# Reading an Antibody–Thioredoxin Interface Through Its Mutations

The target is thioredoxin from Candidatus Pelagibacterales, a member of a well-known family of small redox proteins. The binder is an antibody Fv, a heavy-chain variable domain paired with a light-chain one. Both the structures and the shifts in binding described here come from a computational model that scores predicted interfaces. Nothing has been measured, so whether any of these designs really binds is unknown.

Target sequence: MLIDFTDSDFETKVKNEEVSILQFSAAWCAPCKVLKPIMEKLSDEFKDKANFYYADIDEKAINSASAAAVRGVPTVVVYKKGLEVARKVGGLPEQQMRDFLKENL

Starting design: VH: QVQLVQSGAEVKKPGASVKVSCRASGYTFIYHLHSWVRQAPGQGLEWMGWISARFDISDYSQKLQGRVTMTTDTSTNTVYMELRTLQSDDTAVYYCARLELLISGMLITYSIDVWGQGTTVTVSS VL: DVVMTQSPLSLPVTLGQPASISCRSSQSLLGSELRAALNWFQQGPGQSPRRLIYKASNRSSGVPDRFSGSGSGTDFTLKISRVEAEDVGVYYCMQSLQEPYTFGGGTKVEIK

Predicted starting complex, target first:
């Protein structure tokens, strides 16, 4: 299950979590719509390893997108205790996204 | 009011380093990227890179890679730029700048919406 | 690197008359995308730059409506409909679509 992310969630949740996965996205973004169900599936597969967030850059996550230097959507960022350890820009097929997550969990 | 206030002028010898500070006020510091831009005497503007205070990530222009370091202090809302191994052609006014995220259709871009007052750095033997 | 070329380099104008400044990108592949990241700045004598225009045609807050930006593809224009004494200074275009961000060489506007 993807958690709906708000800018305040970074300080109140993400900074204290062992692993957090943020999908920066927008409703108008076709590749984001393709990636979202993939990430929902992967969030269940890795539920014991990480918390997964959906961050809409047009809504409640614009400030976090700005601070993260997001230049394209979708962008998936892996945080450990609030520190960025990896990112992937653009949509990926499910297996490539799974491999990316496994490498960074 | 939104402000970027920079440290005072510096005079340096070739081979030295300089560290310029830029204090932000009037906005949420960690929500913005910050850049530095320099202007040699009688010349145009040269972008030097950006830094994120929240995530401590940065990217520098290729020309300056290896000589420039940008840092931040979130307790004082301050951005720093350090330029090492100074040469005479590093003589310039150094501006700190705030970046604004812009969304245009499907594009995400950044613009400079606020500038500091500038810091003159003179490198002379 | 994307080269931004401005013309003219020097623009003497009479008070109350229009002024027009051109900015051209070296890379045509940036066409419709460049509008989203085309900026104009004004630098008054002895002052830091300030943003006038972003997204090619949007005025920043507090910028008088005598300033307007236009253009598409690789060619962009800044116009001042009626030049005032406070408009003297150097004007720069900048693209922020690709790193490194690059500025035009500047256009010096003077009252003749």
């Amino acid at each position: 299950m993807l958690i709906d992310f708000t800018d305040s969630d970074f300080e109140t949740k993400v900074k204290n979590e062992e692993v957090s996965i943020l999908q920066f996205s927008a409703a108008w973004c076709a590749p984001c719509k393709v990636l979202k169900p993939i990430m929902e599936k992967l969030s269940d597969e890795f539920k014991d390893k990480a918390n997964f967030y959906y961050a809409d850059i047009d809504e409640k996550a614009i400030n976090s997108a700005s601070a993260a230097a997001v230049r394209g959507v979708p962008t998936v960022v892996v945080y450990k205790k609030g520190l960025e350890v990896a990112r992937k820009v653009g949509g990926l097929p499910e297996q490539q996204m799974r491999d990316f997550l496994k490498e960074n969990l | 009011q939104v402000q970027l206030v920079q440290s005072g002028a510096e005079v340096k010898k070739p081979g030295a380093s300089v560290k310029v500070s830029c204090r932000a006020s009037g906005y949420t510091f960690i929500y913005h990227l910050h850049s530095w831009v320099r202007q040699a005497p009688g010349q145009g503007l040269e972008w030097m890179g950006w830094i994120s205070a929240r995530f401590d990530i940065s990217d520098y222009s290729q020309k300056l890679q290896g000589r420039v370091t940008m840092t931040t202090d979130t307790s004082t809302n301050t951005v720093y730029m350090e330029l090492r191994t100074l040469q005479s052609d590093d003589t310039a006014v150094y501006y700190c700048a705030r970046l604004e995220l812009l969304i245009s259709g499907m594009l995400i871009t950044y613009s400079i919406d606020v500038w500091g007052q500038g810091t003159t750095v003179t490198v002379s033997s | 690197d994307v080269v931004m070329t401005q013309s003219p380099l020097s623009l003497p104008v009479t008070l109350g008359q229009p002024a027009s400044i051109s900015c051209r990108s070296s890379q045509s592949l940036l066409g419709s995308e460049l509008r989203a990241a085309l900026n104009w700045f004004q630098q008054g004598p002895g002052q830091s730059p300030r943003r006038l225009i972003y997204k090619a045609s949007n005025r920043s807050s507090g910028v008088p409506d005598r300033f307007s930006g236009s253009g598409s593809g690789t060619d962009f224009t800044l116009k001042i409909s009626r030049v005032e004494a406070e408009d003297v200074g150097v004007y720069y275009c900048m693209q922020s679509l690709q790193e490194p961000y690059t500025f035009g060489g500047g256009t010096k506007v003077e009252i003749k």

Residues are numbered sequentially along each chain, so antibody numbers may differ from standard schemes.

## How the starting design sits

The modelled antibody covers a helix of the target running from I62 to A68, the loop that follows it (A69 to V73), and nearby W28 and I57. Much of this surface is small or greasy, with charge at its edges: E11, E84 and R71.

The heavy chain does most of the work. In CDR-H1, Y31 packs on N63 and L33 on A67 and A69. In CDR-H2, W50 rests on A69, S52 hydrogen-bonds to the backbone of A67, R54 forms a salt bridge with E11, and F55 lies against F10, A67, A68 and Y79. In CDR-H3, L101 meets A65 and S66, I103 meets I57, M106 meets W28, and I108 and Y110 cover the loop around V70 and R71. The light chain adds L97, E99 and Y101, all contacting R71.

Each candidate below is built on the working design, meaning the best design so far, and is compared with it.

## Heavy-chain I103→L + Y110→F, light-chain L97→Y

Engineered into the working design, the heavy-chain I103→L + Y110→F and light-chain L97→Y mutations are predicted to preserve binding to the target. The working design stays as it is.

In CDR-H3, L103 still packs on I57 and adds D58. F110 loses tyrosine's hydrogen bond to the backbone of V70 but keeps its ring against A69 and R71, and also reaches S66. In CDR-L3, Y97 has no lasting contact, where L97 used its own backbone to hydrogen-bond R71. Perhaps the retained greasy bulk in CDR-H3 offsets these losses.

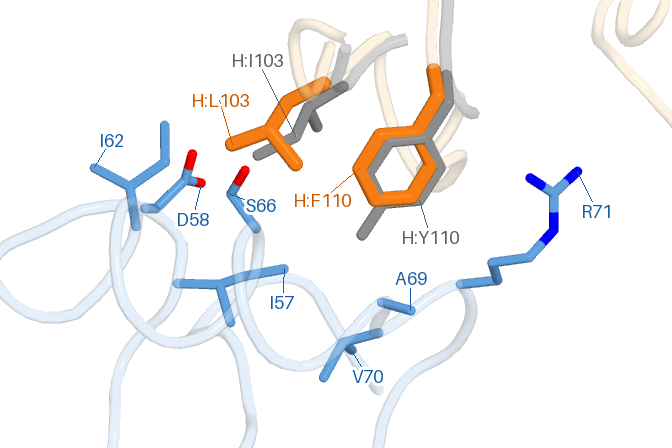
Heavy-chain Y110→F and I103→L near target residues I57, S66, A69 and R71, with old side chains in gray, new ones in orange and target residues in blue. Only one of the repeated predictions is pictured each time, with dashes for its possible hydrogen bonds; the text follows the consensus of the predictions, so the two can differ.

## Heavy-chain Y31→I

For the heavy-chain Y31→I variant, the predicted binding affinity declines sharply. The mutation is not kept.

Y31, in CDR-H1, packs on N63 and hydrogen-bonds to S66 through its backbone. With isoleucine here, the model cannot settle on a reliable placement, so the new contacts are unknown. A likely factor is the loss of the large aromatic side chain beside polar N63.

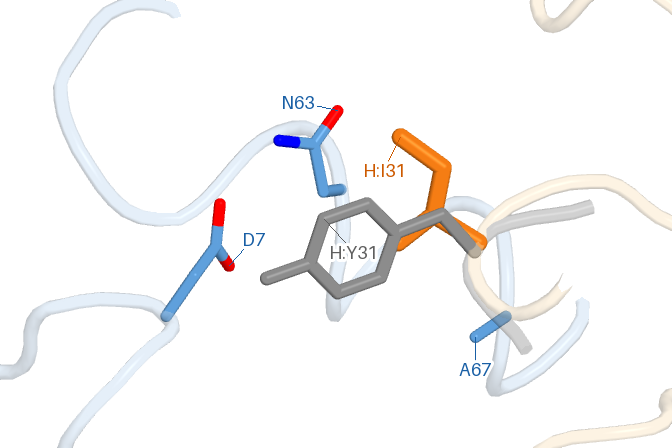
Heavy-chain Y31→I near target residues D7, N63 and A67.

## Heavy-chain W50→L

Under heavy-chain W50→L, the modelled interface with the target becomes neither stronger nor weaker. W50 remains in the working design.

This CDR-H2 tryptophan packs on A69. L50 is smaller and makes no steady contact with the target, and I108 elsewhere in the heavy chain loses its touch on V73. Since binding is expected to hold anyway, W50's contact with A69 probably contributes little.

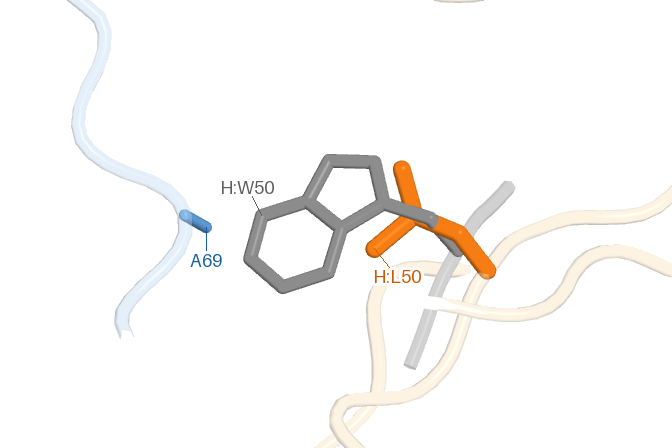
Heavy-chain W50→L near target residue A69.

## Heavy-chain I30→F + R54→L + I108→Y

If heavy-chain I30→F + R54→L + I108→Y is introduced into the binder, binding to the target is predicted to weaken by a wide margin. The working design is unchanged.

In CDR-H1, I30 only grazes E11 and A67. In CDR-H2, R54 packs on F10 and A67, bridges to E11 and hydrogen-bonds to S64. In CDR-H3, I108 lies along I57 and the loop from V70 to V73. None of the replacements is placed reliably. Leucine has no charge to pair with E11, which may contribute, but the three changes cannot be separated.

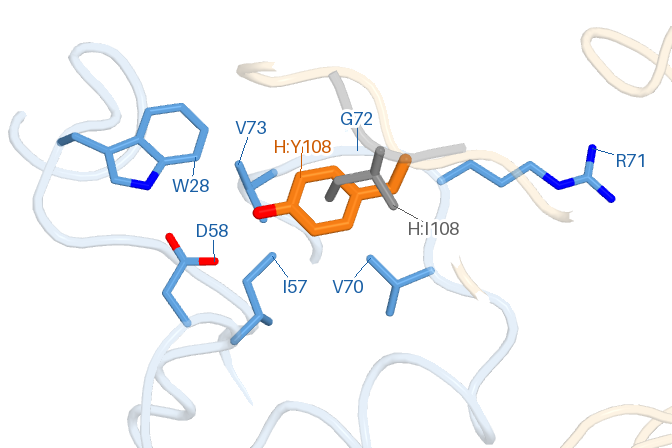
Heavy-chain I108→Y near target residues I57, V70, R71, G72 and V73.

## Heavy-chain M106→G

Engineered into the working design, the heavy-chain M106→G mutation is predicted to tighten binding to the target. G106 is carried forward.

M106, in CDR-H3, packs on W28. Glycine has no side chain to do the same, and only a faint touch on W28 remains. The contacts alone do not explain why giving up this packing should help.

In the new working design, I103 reaches W28 as well as I57, and L101 touches I62 along with A65 and S66.

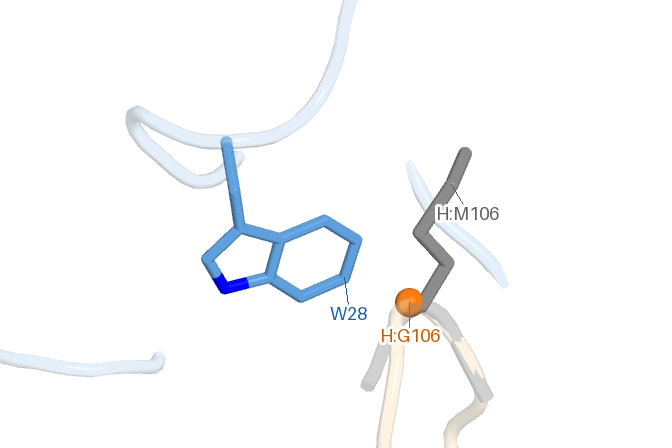
Heavy-chain M106→G near target residue W28.

## Heavy-chain Y110→V

For the heavy-chain Y110→V variant, the predicted binding affinity drops steeply. Y110 stays.

In CDR-H3, Y110 packs on A69 and R71, and its side chain hydrogen-bonds to the backbone of V70. Valine can make no such bond and is much smaller, and the model finds no trustworthy pose for it. Phenylalanine, which also lacks the bond, was tolerated here alongside other changes, so the missing bulk may matter more.

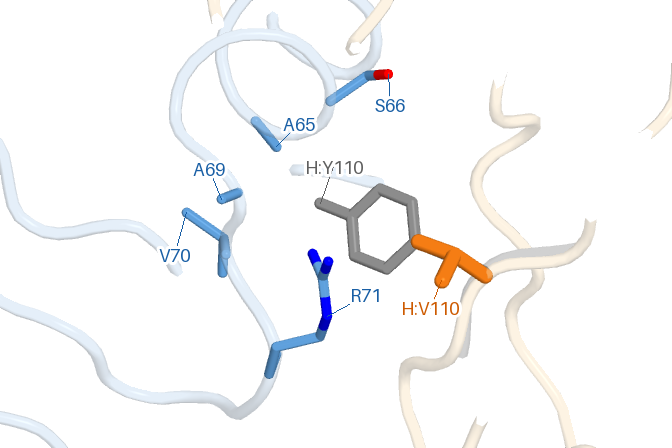
Heavy-chain Y110→V near target residues A69, V70 and R71.

## Heavy-chain L101→R

Under heavy-chain L101→R, the interface with the target is expected to become much weaker. L101 stays.

This CDR-H3 leucine sits against I62, A65 and S66. R101 keeps only S66 from that group, while gaining a hydrogen bond to the backbone of I57. Its neighbors suffer too: R54 loses its salt bridge with E11, and I103 loses its packing on W28 and I57. A charged side chain is probably a poor match for a spot lined by I62 and A65.

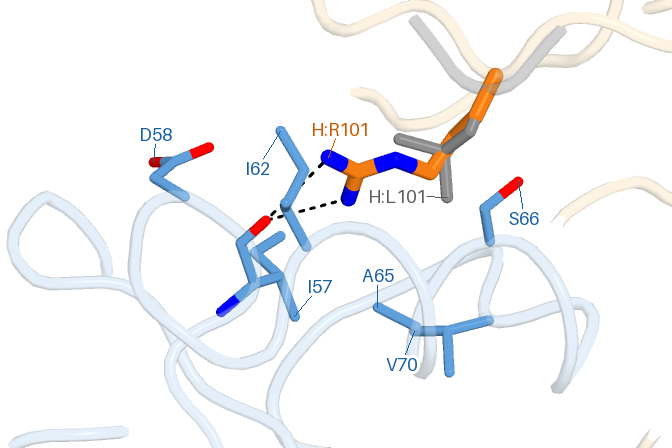
Heavy-chain L101→R near target residues I57, I62, A65 and S66.

## Heavy-chain L33→P + L101→Y + Y110→R

If heavy-chain L33→P + L101→Y + Y110→R is introduced into the binder, binding to the target is predicted to weaken greatly. None of the three is kept.

Before the change, L33 in CDR-H1 packs on A69, while L101 and Y110 in CDR-H3 cover I62, A65 and S66, and A69 and R71, respectively. No replacement has a dependable pose. The arginine at 110 would bring positive charge close to the target's own R71, a plausible source of trouble, but the result belongs to the whole set.

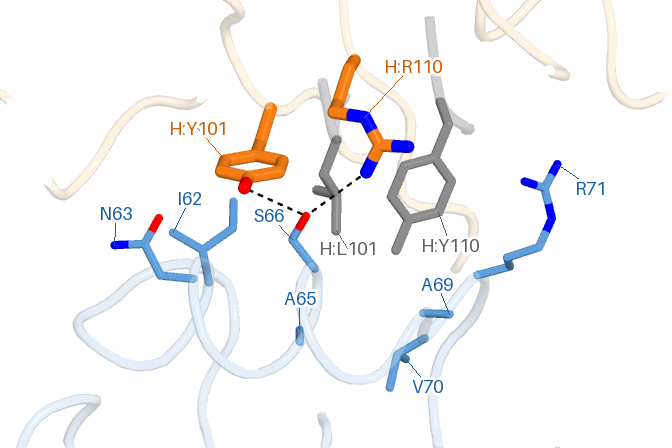
Heavy-chain L101→Y and Y110→R near target residues I62, A65, A69 and R71.

## Heavy-chain I103→F

Engineered into the working design, the heavy-chain I103→F mutation is predicted to loosen binding to the target, though less drastically than the change at L101. I103 stays.

In CDR-H3, I103 packs on W28 and I57. F103 keeps I57 and picks up I62, but no longer packs on W28. Both side chains are greasy, so the likelier problem is size: the larger ring may not fit where isoleucine does.

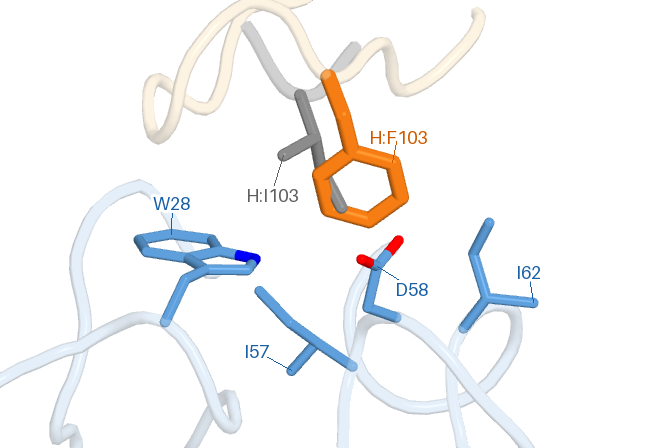
Heavy-chain I103→F near target residues W28, I57 and I62.

## Heavy-chain Y110→H

For the heavy-chain Y110→H variant, the predicted binding affinity falls heavily. The working design keeps Y110.

H110 merely brushes S66, A69 and V70, losing tyrosine's firm packing and its hydrogen bond to the backbone of V70. Y31 also loses its backbone hydrogen bond to S66. Gains elsewhere, with L33 packing on A67 and R54 hydrogen-bonding to S64 and the backbone of D7, do not rescue the prediction. Histidine is aromatic but smaller and more polar than tyrosine, which may be why it falls short.

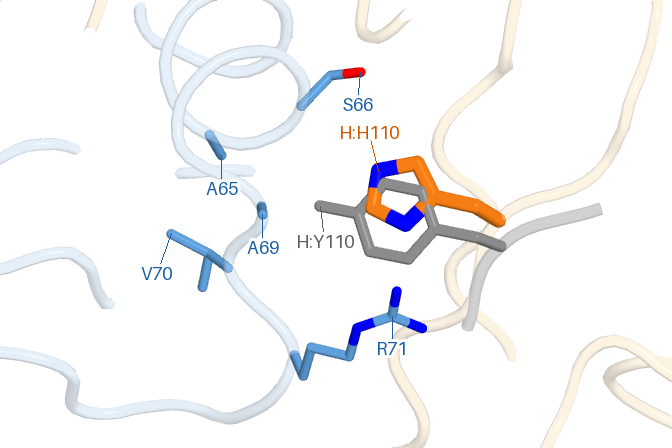
Heavy-chain Y110→H near target residues S66, A69, V70 and R71.

## Heavy-chain L33→R + I103→L, light-chain E99→I

Under heavy-chain L33→R + I103→L with light-chain E99→I, the modelled interface becomes far weaker. The working design is unchanged.

L33 packs on A69, I103 on W28 and I57, and E99 in CDR-L3 forms a salt bridge with R71. None of the new side chains has a reliable pose. Isoleucine carries no charge to pair with R71, which may be part of the cost. I103→L was tolerated earlier in other company, but this group does not show which change does the harm.

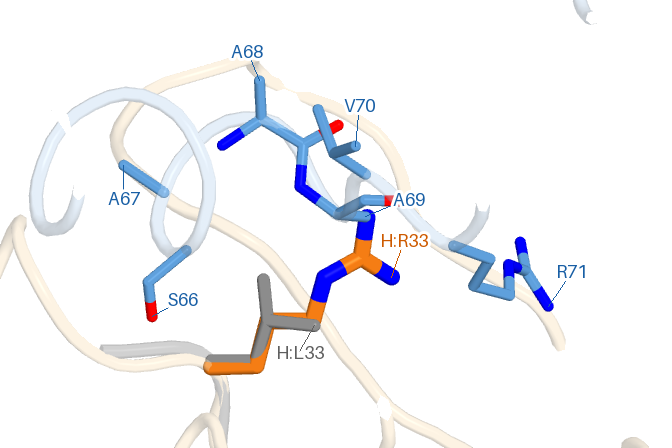
Heavy-chain L33→R, laid onto the earlier design's pose, near target residues A67, A69 and V70.

## Heavy-chain F55→V + G106→M + Y110→S

If heavy-chain F55→V + G106→M + Y110→S is introduced into the binder, binding to the target is predicted to weaken severely. All three are dropped.

F55, in CDR-H2, spreads over F10, A67, A68 and Y79. G106 grazes W28, and methionine would restore the original residue there. Y110 again gives up its place by A69, V70 and R71. The model places none of the replacements with confidence. Serine at 110 is small and has no ring, a likely handicap, though the shares of blame stay unknown.

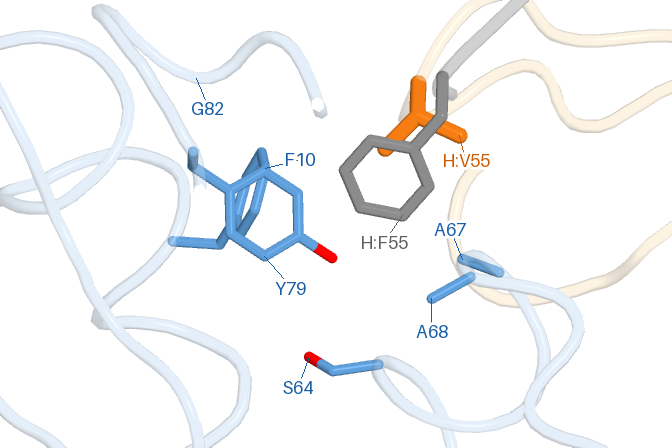
Heavy-chain F55→V near target residues F10, A67, A68 and Y79.

## Heavy-chain S52→L + F55→H + I103→V

Engineered into the working design, the heavy-chain S52→L + F55→H + I103→V mutations are predicted to loosen binding to the target substantially. The working design stays put.

In CDR-H2, L52 packs on A67 and A68 but cannot replace serine's hydrogen bond to the backbone of A67, a possible cost. H55 leaves F10, A67, A68 and Y79 for L83 and E84. V103 keeps its hold on W28 and I57. Elsewhere, R54 loses its salt bridge with E11, and Y110 its packing on A69. The combination hides which change matters most.

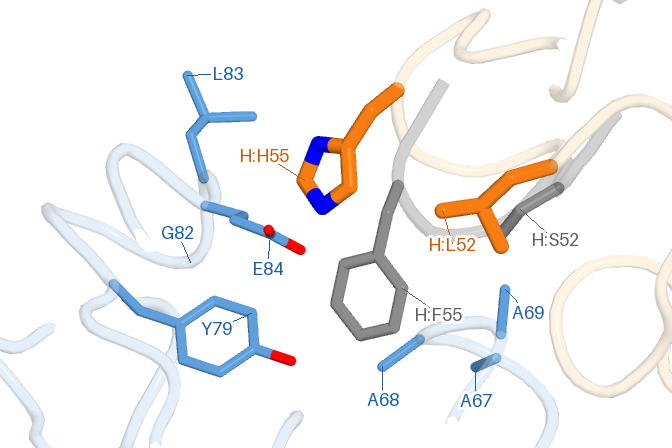
Heavy-chain F55→H and S52→L near target residues A67, A68, L83 and E84.

## Heavy-chain F55→L + G106→T + Y110→F

For the heavy-chain F55→L + G106→T + Y110→F variant, the predicted binding affinity improves. All three mutations enter the working design.

L55 keeps F10, A68 and Y79 but lets go of A67. T106 packs on W28, which glycine only grazed. F110 gives up the hydrogen bond to the backbone of V70 while packing on S66, A69 and R71. Nearby, I30 now packs on E11, Y31 on D7 and L33 on A67. These wider contacts may account for the gain, but no single mutation can claim it.

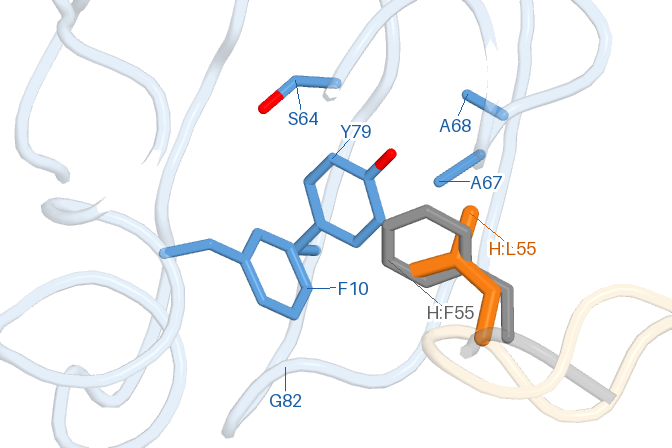
Heavy-chain F55→L near target residues F10, A67, A68 and Y79.

## Heavy-chain L101→K + T106→Q, light-chain E99→M

Under heavy-chain L101→K + T106→Q with light-chain E99→M, the interface with the target is expected to become far weaker. The working design is unchanged.

L101 fills its place by I62, A65 and S66, T106 packs on W28, and E99 pairs with R71. No replacement is positioned reliably. Lysine puts a charge where the target is largely greasy, a probable fault that echoes L101→R, but the other two changes may contribute.

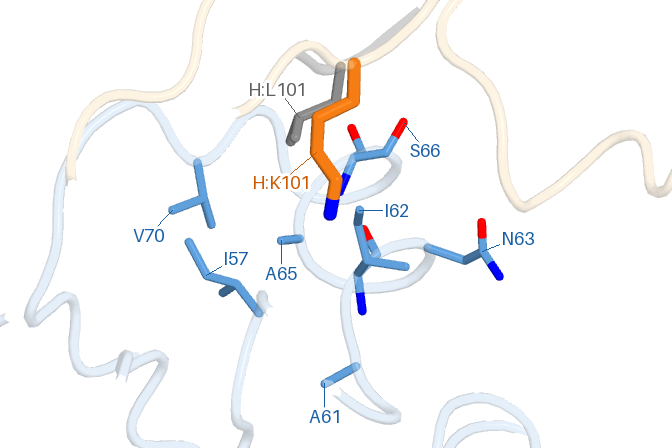
Heavy-chain L101→K, laid onto the earlier design's pose, near target residues I57, I62, A65 and S66.

## Heavy-chain I30→V + L55→S + F110→Y

If heavy-chain I30→V + L55→S + F110→Y is introduced into the binder, binding to the target is predicted to improve. All three are carried forward.

V30 only skims A67, where I30 packed on E11. S55 trades packing on F10, A68 and Y79 for a hydrogen bond to E84. Y110 returns, again packing on A69 and R71 and hydrogen-bonding to the backbone of V70. Other contacts disappear: Y31 with D7, L33 with A67, and R54 with the backbone of D7. The regained polar bonds may outweigh those losses, but the mutations are not tested apart.

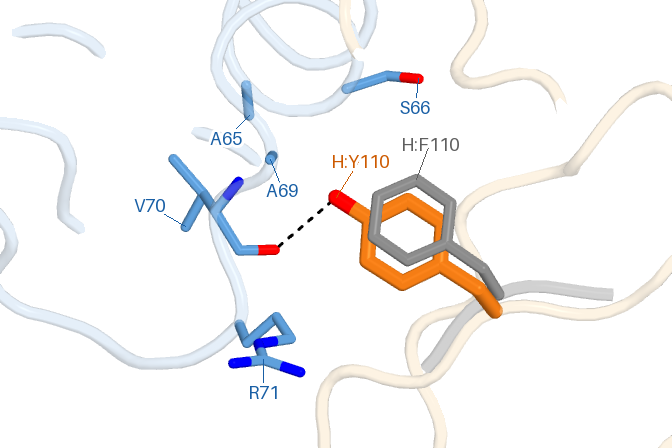
Heavy-chain F110→Y near target residues S66, A69, V70 and R71.

## The final design

This last working design is the best overall, and its predicted binding is far better than the starting design's. It differs from the start by heavy-chain I30→V, F55→S and M106→T. Its predicted interface is a confident one.

Final design: VH: QVQLVQSGAEVKKPGASVKVSCRASGYTFVYHLHSWVRQAPGQGLEWMGWISARSDISDYSQKLQGRVTMTTDTSTNTVYMELRTLQSDDTAVYYCARLELLISGTLITYSIDVWGQGTTVTVSS VL: DVVMTQSPLSLPVTLGQPASISCRSSQSLLGSELRAALNWFQQGPGQSPRRLIYKASNRSSGVPDRFSGSGSGTDFTLKISRVEAEDVGVYYCMQSLQEPYTFGGGTKVEIK

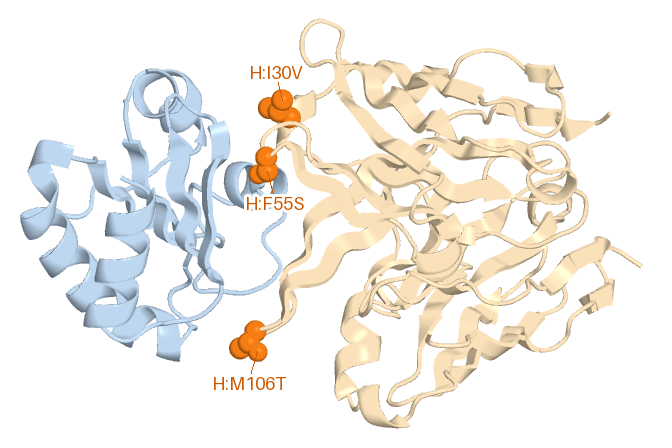
The whole final complex, with the target in pale blue, the binder in pale orange and the side chains that differ from the start as orange spheres.

## What this target wants from a binder

The predictions favor a heavy chain that lays greasy and aromatic side chains over the I62–A68 helix and the loop after it. Position 110 wants a large aromatic residue. Tyrosine serves best documented, phenylalanine is acceptable in company, and valine and histidine each fail alone. Position 101 wants leucine: arginine alone is costly, and the groups containing lysine or tyrosine also fare badly. Position 31 favors tyrosine over isoleucine.

Position 103 suits isoleucine better than phenylalanine, while the evidence on leucine is mixed and valine appears only in a losing group. Position 106, facing W28, favors glycine over methionine, and threonine appears in both later improvements. Position 55 is adaptable: leucine and then serine arrive with gains, though always alongside other changes. Position 50 tolerates leucine in place of tryptophan.

Other positions call for more caution, because they change only in groups. Keeping L33, S52, R54 and I108 in the heavy chain and E99 in the light chain is the safer choice, with E99 supplying the negative charge that pairs with R71. Above all, the predictions advise against placing charge at position 101 or shrinking the aromatic residue at 110.